# Designing an antibody Fv against a bacterial HPr family phosphocarrier protein

The target, an HPr family phosphocarrier protein: MKTYMLDLNSIDRVKGFVSAIEKFDGYFDIATGRYVVDAKSIMGIFSMDLNRKIEFRILETNAQISEVEAAIAPYLA

The starting Fv, with heavy chain (HC) and light chain (LC) each numbered sequentially: VH: QVQLQESGPGLVKPSETLSLTCAVSGYPVSYIKALGWIRQPPGKGLEWIGSIDDSGSTYYNPSLKSRVTISVDTSKNQFSLKLSSVTAADTAVYYCAGAYGKTSPPDNWGQGTLVTVSS VL: QSVLTQPPSVSAAPGQKVTISCSGSSSLMGKHKISWYQQLPGTAPKKLIYDDNKRPSGIPDRFSGSKSGTSATLGITGLQTGDEADYYCGTVDSSKNVVFGGGTKLEIK

Computed backbone of the complex, before any changes:
């Protein structure tokens, strides 16, 4: 499992992030503490406290990790 | 890691219903894009039984469709298979599986459980 | 309805290359991506190839996939005794049915 800290402090950043990961097949989530949402659910992400520490987690994927990392790089904290 | 684990009786009598549960750990079952059951008779190939997607739509192998029910229990993070009116031809190793994408054939598989149909 | 056809067996010596074919209708093969699975004795299938020719992370590059016309091919180079297994092609058709080929037993002699 790979974990990344995100900065999703605007509507545009949330939309951009979800769009960036939509093309990858895998199990992905966004977490703050114990609260977890599907990383591809824009409504789920907006239900979180986006001012807290936000973790993007790659649990499983067929994609090369470097490709996912490149796609999310603009949204890293 | 995300893990799938089959459970259920290993022996089922003819004409009864085969009932299996797949426990999912490490990821919410409701986030998995397609959940499926596949079986493999001893010494034979893989046969897809059916799937349920994240919208709740079900898809069943036409050769089995009248006998198959797949359902999800999000509160237990599980999904299940019921196969009715079993015969010896239904003896197989049964796998549960998850797909990483909506049009992906199975990606992550349980270990499989042998179900024998015998009097 | 949808069918994928594979040879029942292939064999080769250690260190050699082998190919395993998978054929289907032109509509199935033209509209849908092929995956390949390895099933070692007594274990669940493991995906080796997705989207016709891509390797999941952790799959060595001696495994390759291609698709042309109505046929898909799994290639394995540098054969090792641990490659002795059953190999399946698989896809999802237009009706969302999962379709597997009949499987190919690879023997290493």
């Amino acid at each position: 499992m790979k974990t990344y800290m995100l900065d999703l402090n605007s509507i545009d950043r949330v939309k951009g992030f979800v769009s960036a990961i939509e093309k990858f097949d895998g199990y992905f989530d966004i977490a703050t503490g114990r609260y977890v949402v599907d990383a591809k659910s824009i409504m789920g992400i907006f239900s979180m406290d986006l001012n807290r520490k936000i973790e993007f987690r790659i649990l499983e994927t067929n994609a090369q990790i470097s490709e996912v990392e490149a796609a999310i790089a603009p949204y890293l904290a | 890691q995300v893990q799938l684990q089959e459970s259920g009786p290993g022996l089922v009598k003819p004409s009864e219903t085969l009932s299996l549960t797949c426990a999912v750990s490490g990821y919410p079952v409701s986030y998995i894009k397609a959940l499926g059951w596949i079986r493999q008779p001893p010494g034979k190939g893989l046969e897809w039984i059916g799937s349920i997607d994240d919208s709740g739509s079900t898809y069943y192998n036409p050769s089995l469709k009248s006998r198959v029910t797949i359902s999800v229990d999000t509160s237990k993070n599980q999904f299940s298979l019921k196969l009715s009116s079993v015969t010896a031809a239904d003896t197989a190793v049964y796998y549960c599986a998850g797909a990483y994408g909506k049009t992906s054939p199975p990606d992550n598989w349980g270990q499989g459980t042998l179900v024998t149909v015998s009097s | 309805q949808s069918v994928l056809t594979q040879p029942p067996s292939v064999s080769a010596a250690p260190g050699q290359k082998v190919t395993i074919s998978c054929s289907g209708s032109s509509s199935l093969m033209g509209k849908h991506k092929i995956s390949w699975y390895q099933q070692l004795p007594g274990t669940a299938p493991k995906k080796l190839i997705y989207d016709d020719n891509k390797r999941p992370s952790g799959i060595p590059d001696r495994f390759s996939g291609s698709k042309s016309g109505t046929s898909a091919t799994l290639g394995i180079t540098g054969l090792q005794t641990g490659d002795e297994a059953d190999y399946y092609c698989g896809t999802v058709d237009s009706s969302k049915n999962v379709v597997f080929g009949g499987g190919t037993k690879l023997e290493i002699k």

All structures and binding changes described here are computed, and none is confirmed by measurement.

## Step 1: LC Y to G at position 50

Framework residue LC Y50 rests against target N62 and hydrogen-bonds to its backbone. What happens without its side chain?

The predicted loss is large. Glycine only grazes N62, and LC D51 now lies near target D25, pairing like charges. The ring probably provides support that glycine cannot.

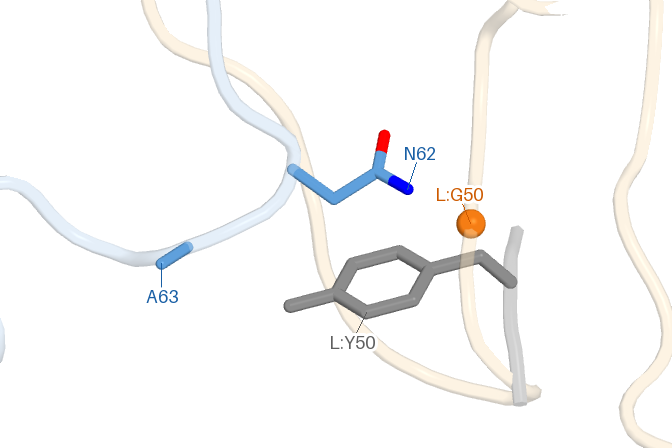
LC Y to G at position 50 beside target N62 and A63, with the old side chain gray, the new one orange and target residues blue. Here and below, any dashes link polar atoms that lie close in one sampled model; the discussion ignores those that don't recur across predictions.

## Step 2: LC P to A at position 56

LC P56, in CDR-L2, also lies against target N62. Can alanine stand in for it?

Predicted binding is weaker. Alanine just brushes target N62 and Q64, though lost packing may not be the whole explanation.

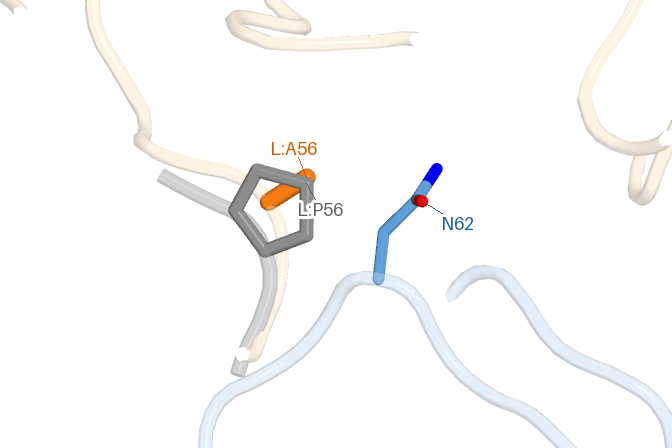
LC P to A at position 56, with target N62.

## Step 3: HC Y to N at position 100

HC Y100, in CDR-H3, contacts target D25, G26, Y27, E60, T61 and N62. It hydrogen-bonds to E60 and, backbone to backbone, to G26. How does a smaller polar residue fare?

By the model, the variant is far less likely to bind. It cannot be placed reliably on the target, so its contacts are unknown. Asparagine is presumably too short to span both stretches of the target chain.

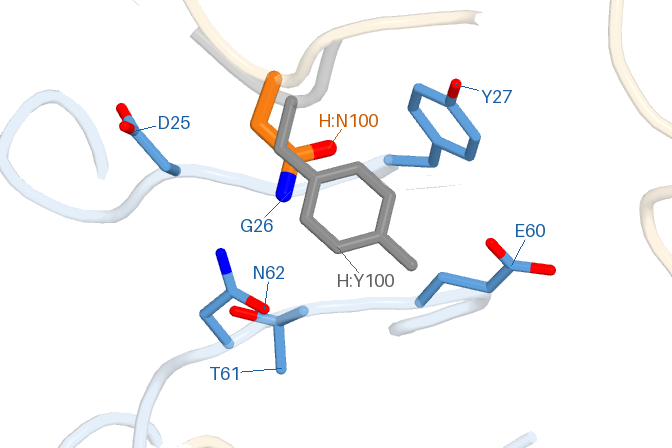
HC Y to N at position 100, laid onto the earlier design's pose, with target D25 to Y27 and E60 to N62.

## Step 4: HC Y to I at position 100

Would a hydrophobic side chain suit the same site, between target G26 and E60?

The modelled interface deteriorates sharply, again leaving no trustworthy arrangement. Together, the two mutations suggest that neither polarity nor hydrophobicity alone replaces tyrosine's broad ring and hydroxyl.

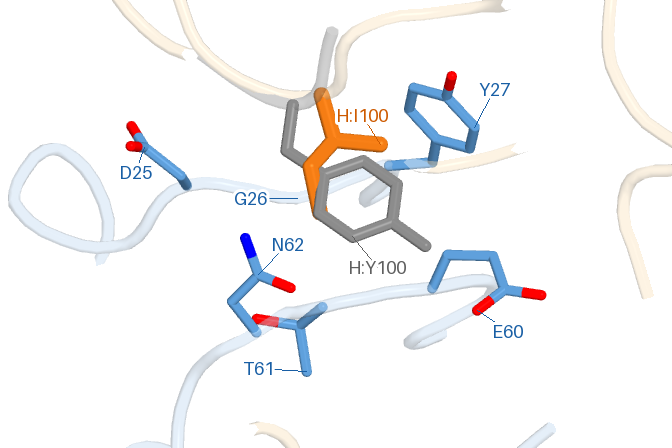
HC Y to I at position 100, with target D25 to Y27 and E60 to N62.

## Step 5: HC Y to A at position 27

HC Y27, in CDR-H1, touches target Y27, F28 and L59 and hydrogen-bonds to the F28 backbone. How much does this ring matter?

Predicted binding is about the same, and the starting design remains the running best. Alanine keeps only faint contact with L59. HC V2 loses L59, and the hydrogen bonds from HC Y31 to target V36 and HC Y100 to target G26 disappear. However, HC Y31 now reaches L59 and hydrogen-bonds to target D29, which may compensate.

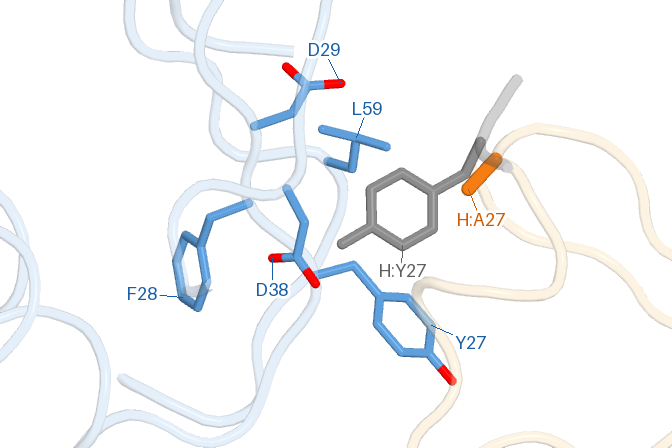
HC Y to A at position 27, with target Y27, F28, D29, D38 and L59.

## Step 6: HC N to K at position 108

HC N108, in CDR-H3, leans on target Y27 and hydrogen-bonds to it. What does a longer, positive side chain do here?

It brings a predicted gain, and this design becomes the running best. Lysine gives up Y27 to lie against target E60 and form a salt bridge. Pairing with that acidic strand residue seems worth more than the neutral hydrogen bond.

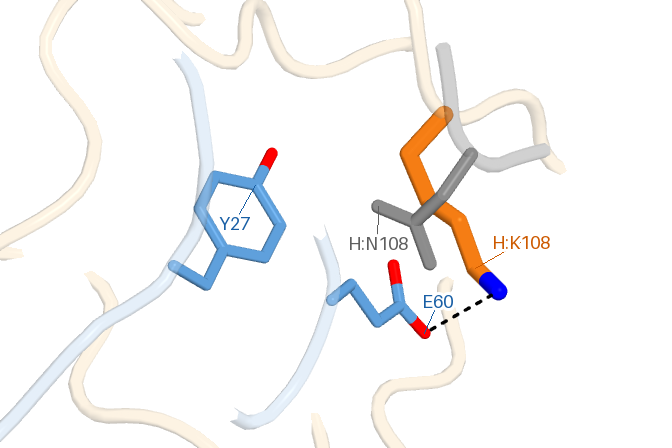
HC N to K at position 108, with target Y27 and E60.

## Step 7: HC K to T at position 108

HC K108 now pairs with target E60. Could a short side chain with a hydroxyl serve instead?

The predicted effect is strongly negative, so lysine stays. Threonine touches target Y27 and hydrogen-bonds to both Y27 and E60, but the salt bridge is gone. So are the backbone hydrogen bonds from HC V2 to E60 and HC Y100 to target G26, while LC D51 nears target D25. The local hydrogen bonds apparently cannot offset the lost charge and disturbed neighbors.

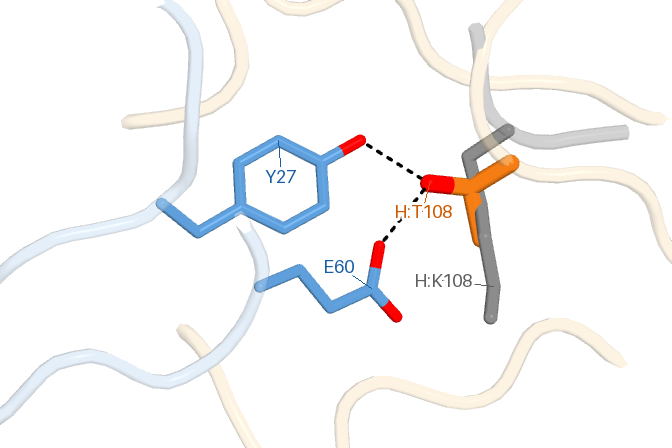
HC K to T at position 108, with target Y27 and E60.

## Step 8: LC P to K at position 56

LC P56 still sits against target N62. How does lysine fare in this loop?

Predicted binding is much weaker. Lysine keeps the N62 contact, but HC Y27 loses its packing with target F28, HC Y100 loses its bond to target G26, and LC D51 approaches target D25. The longer side chain may shift how the whole Fv sits.

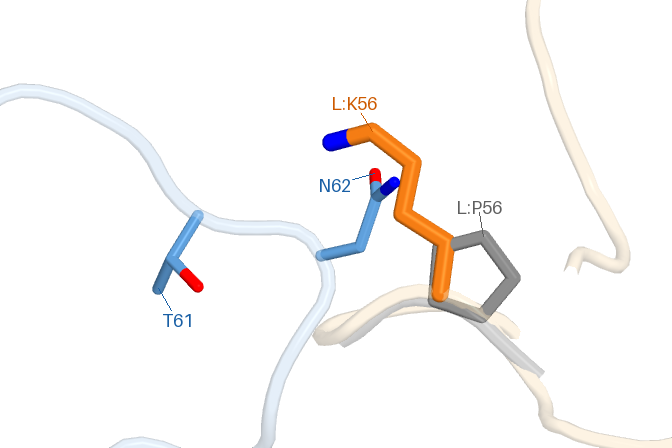
LC P to K at position 56, with target T61 and N62.

## Step 9: HC I to R at position 32

HC I32, in CDR-H1, is nestled against target Y27. Is arginine a match for this aromatic neighbor?

The model makes this variant less likely to bind. Arginine finds no lasting partner, HC Y27 lets go of target F28, and HC V2 loses target L59. HC Y31 gains packing with target V36, but LC D51 again nears target D25. A compact hydrophobic side chain probably holds this patch together better.

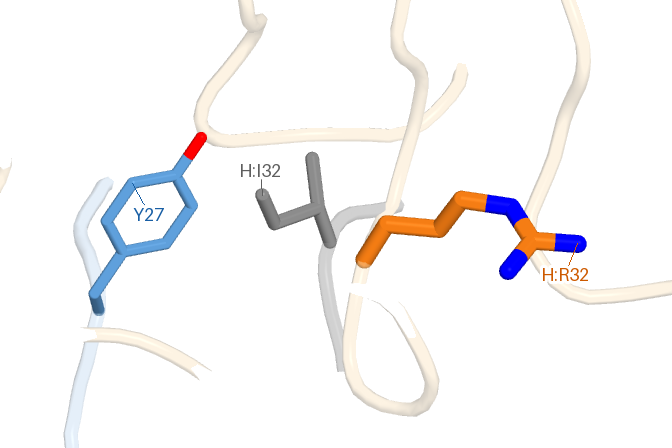
HC I to R at position 32, with target Y27.

## Step 10: LC Y to K at position 50

In the running best, LC Y50 lies against target N62. Can lysine's long chain take over from the ring?

The result is a large predicted loss, with no dependable placement of the Fv. As with glycine, the likely cause is the missing flat surface against N62.

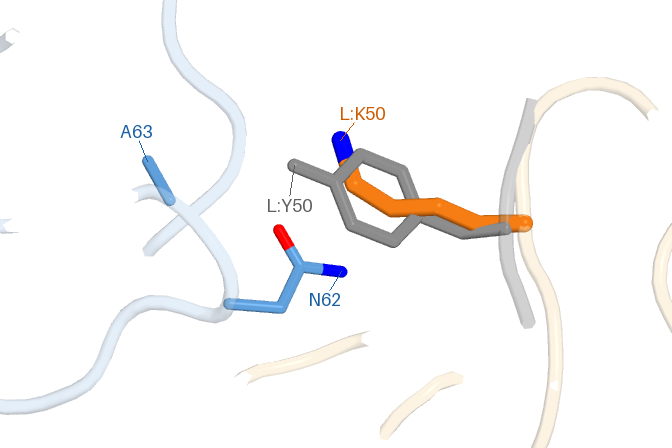
LC Y to K at position 50, with target N62 and A63.

## Step 11: HC K to Y at position 33

HC K33, in CDR-H1, forms a salt bridge with target D38. What follows from trading charge for an aromatic ring?

The modelled interface deteriorates greatly, and the docking becomes too uncertain to read contacts from. Losing the charge pair is a plausible reason, although the ring's bulk could also contribute.

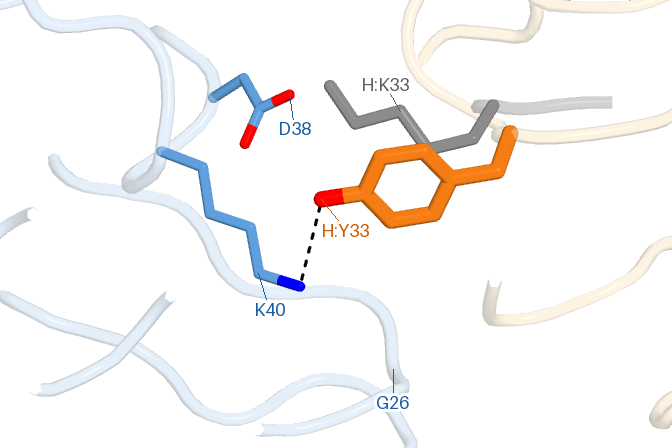
HC K to Y at position 33, with target G26, D38 and K40.

## Step 12: HC Y to F at position 31

HC Y31, in CDR-H1, covers target V37 and D38 and hydrogen-bonds to the V36 backbone. What does removing its hydroxyl do?

Predicted binding is stronger, and this mutation joins HC K108 in the running best. Phenylalanine loses the hydrogen bond but packs along V36, V37 and D38. This valine-rich strand seems to suit a nonpolar ring, perhaps because stripping water from the hydroxyl costs more than its bond repays.

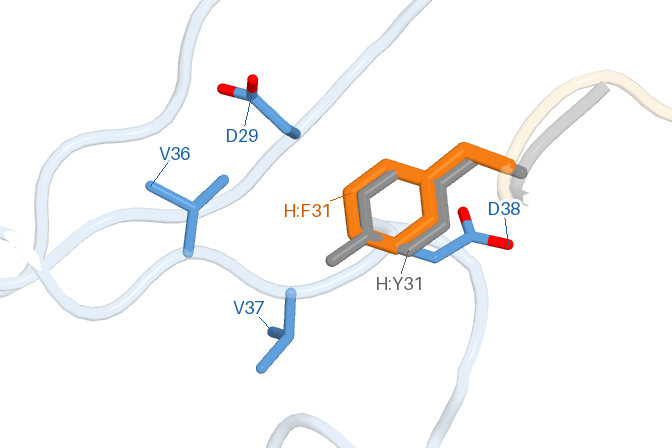
HC Y to F at position 31, with target D29, V36, V37 and D38.

## Step 13: LC P to G at position 56

What if LC P56, still against target N62, gives way to the most flexible residue?

The prediction is essentially unchanged, and proline is kept. Glycine hardly reaches N62, so that packing appears dispensable. The contacts do not explain why glycine is tolerated when alanine, tried on an earlier design, is not.

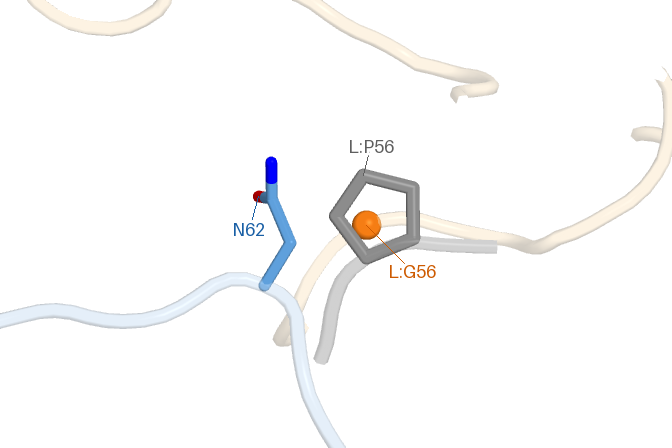
LC P to G at position 56, with target N62.

## Step 14: LC P to V at position 56

Valine is close to proline in size. Can it take the place of LC P56 against target N62?

The predicted effect is negative. Valine preserves that contact, but HC Y100 loses its bond to target G26 and HC D107 comes near the like-charged target D25. Since proline and glycine both have unusual backbone preferences, loop shape may matter more here than packing.

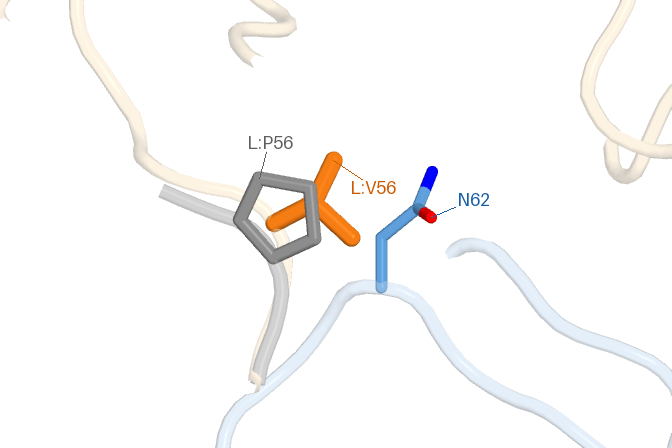
LC P to V at position 56, with target N62.

## Step 15: HC G to D at position 101

HC G101, in CDR-H3, only skims target D25. How does an acidic side chain behave here?

The model predicts a large loss. Aspartate makes no stable contact, neighboring HC Y100 loses its G26 bond and E60 packing, and HC V2 loses target L59. LC Y50 now touches D25, and HC D107 lies close to it. Charge repulsion, reduced backbone freedom or both may displace the loop.

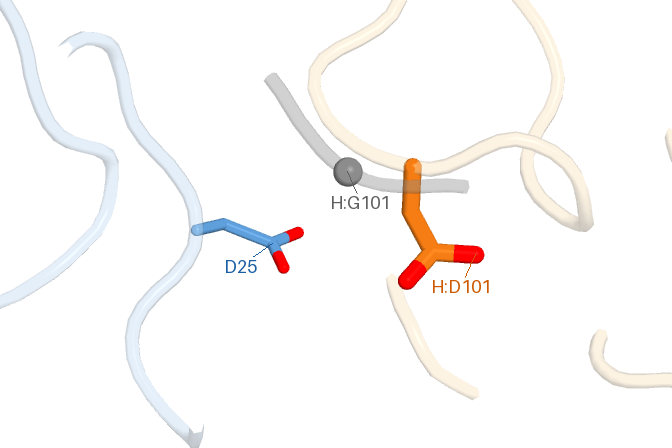
HC G to D at position 101, with target D25.

## What this target wants from a binder

The best design overall carries HC N to K at position 108 and HC Y to F at position 31. Its modelled interface is confident, and its predicted binding is far stronger than the starting design's.

Its sequence: VH: QVQLQESGPGLVKPSETLSLTCAVSGYPVSFIKALGWIRQPPGKGLEWIGSIDDSGSTYYNPSLKSRVTISVDTSKNQFSLKLSSVTAADTAVYYCAGAYGKTSPPDKWGQGTLVTVSS VL: QSVLTQPPSVSAAPGQKVTISCSGSSSLMGKHKISWYQQLPGTAPKKLIYDDNKRPSGIPDRFSGSKSGTSATLGITGLQTGDEADYYCGTVDSSKNVVFGGGTKLEIK

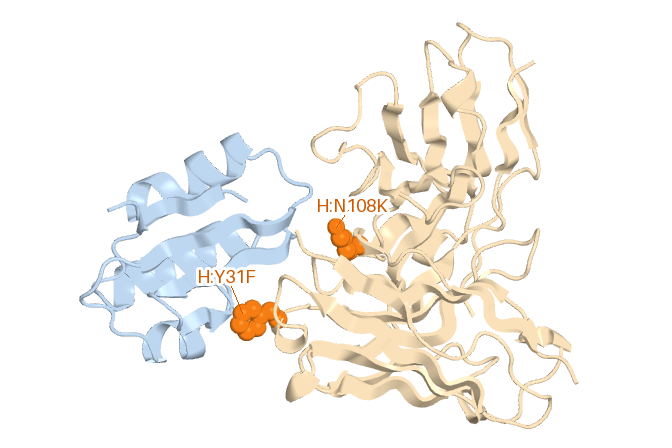
The final complex, with the target pale blue, the binder pale orange and side chains that differ from the start as orange spheres.

The predictions favor tyrosine at HC 100, spanning target D25 to Y27 and E60 to N62, and at LC 50, against target N62. They favor lysines at HC 33 and HC 108 to pair with target D38 and E60. Nonpolar side chains suit the target strands: phenylalanine at HC 31 along V36 to D38, and isoleucine at HC 32 against Y27.

HC V2, HC D107 and LC S57 add hydrogen bonds to target E60 or N62, but their importance is untested. HC 27 tolerates alanine, while LC 56 does best with proline or glycine.

The predictions argue against replacing the two anchoring tyrosines or either paired lysine, putting arginine at HC 32, or crowding target D25 with acidic residues, notably in place of HC G101.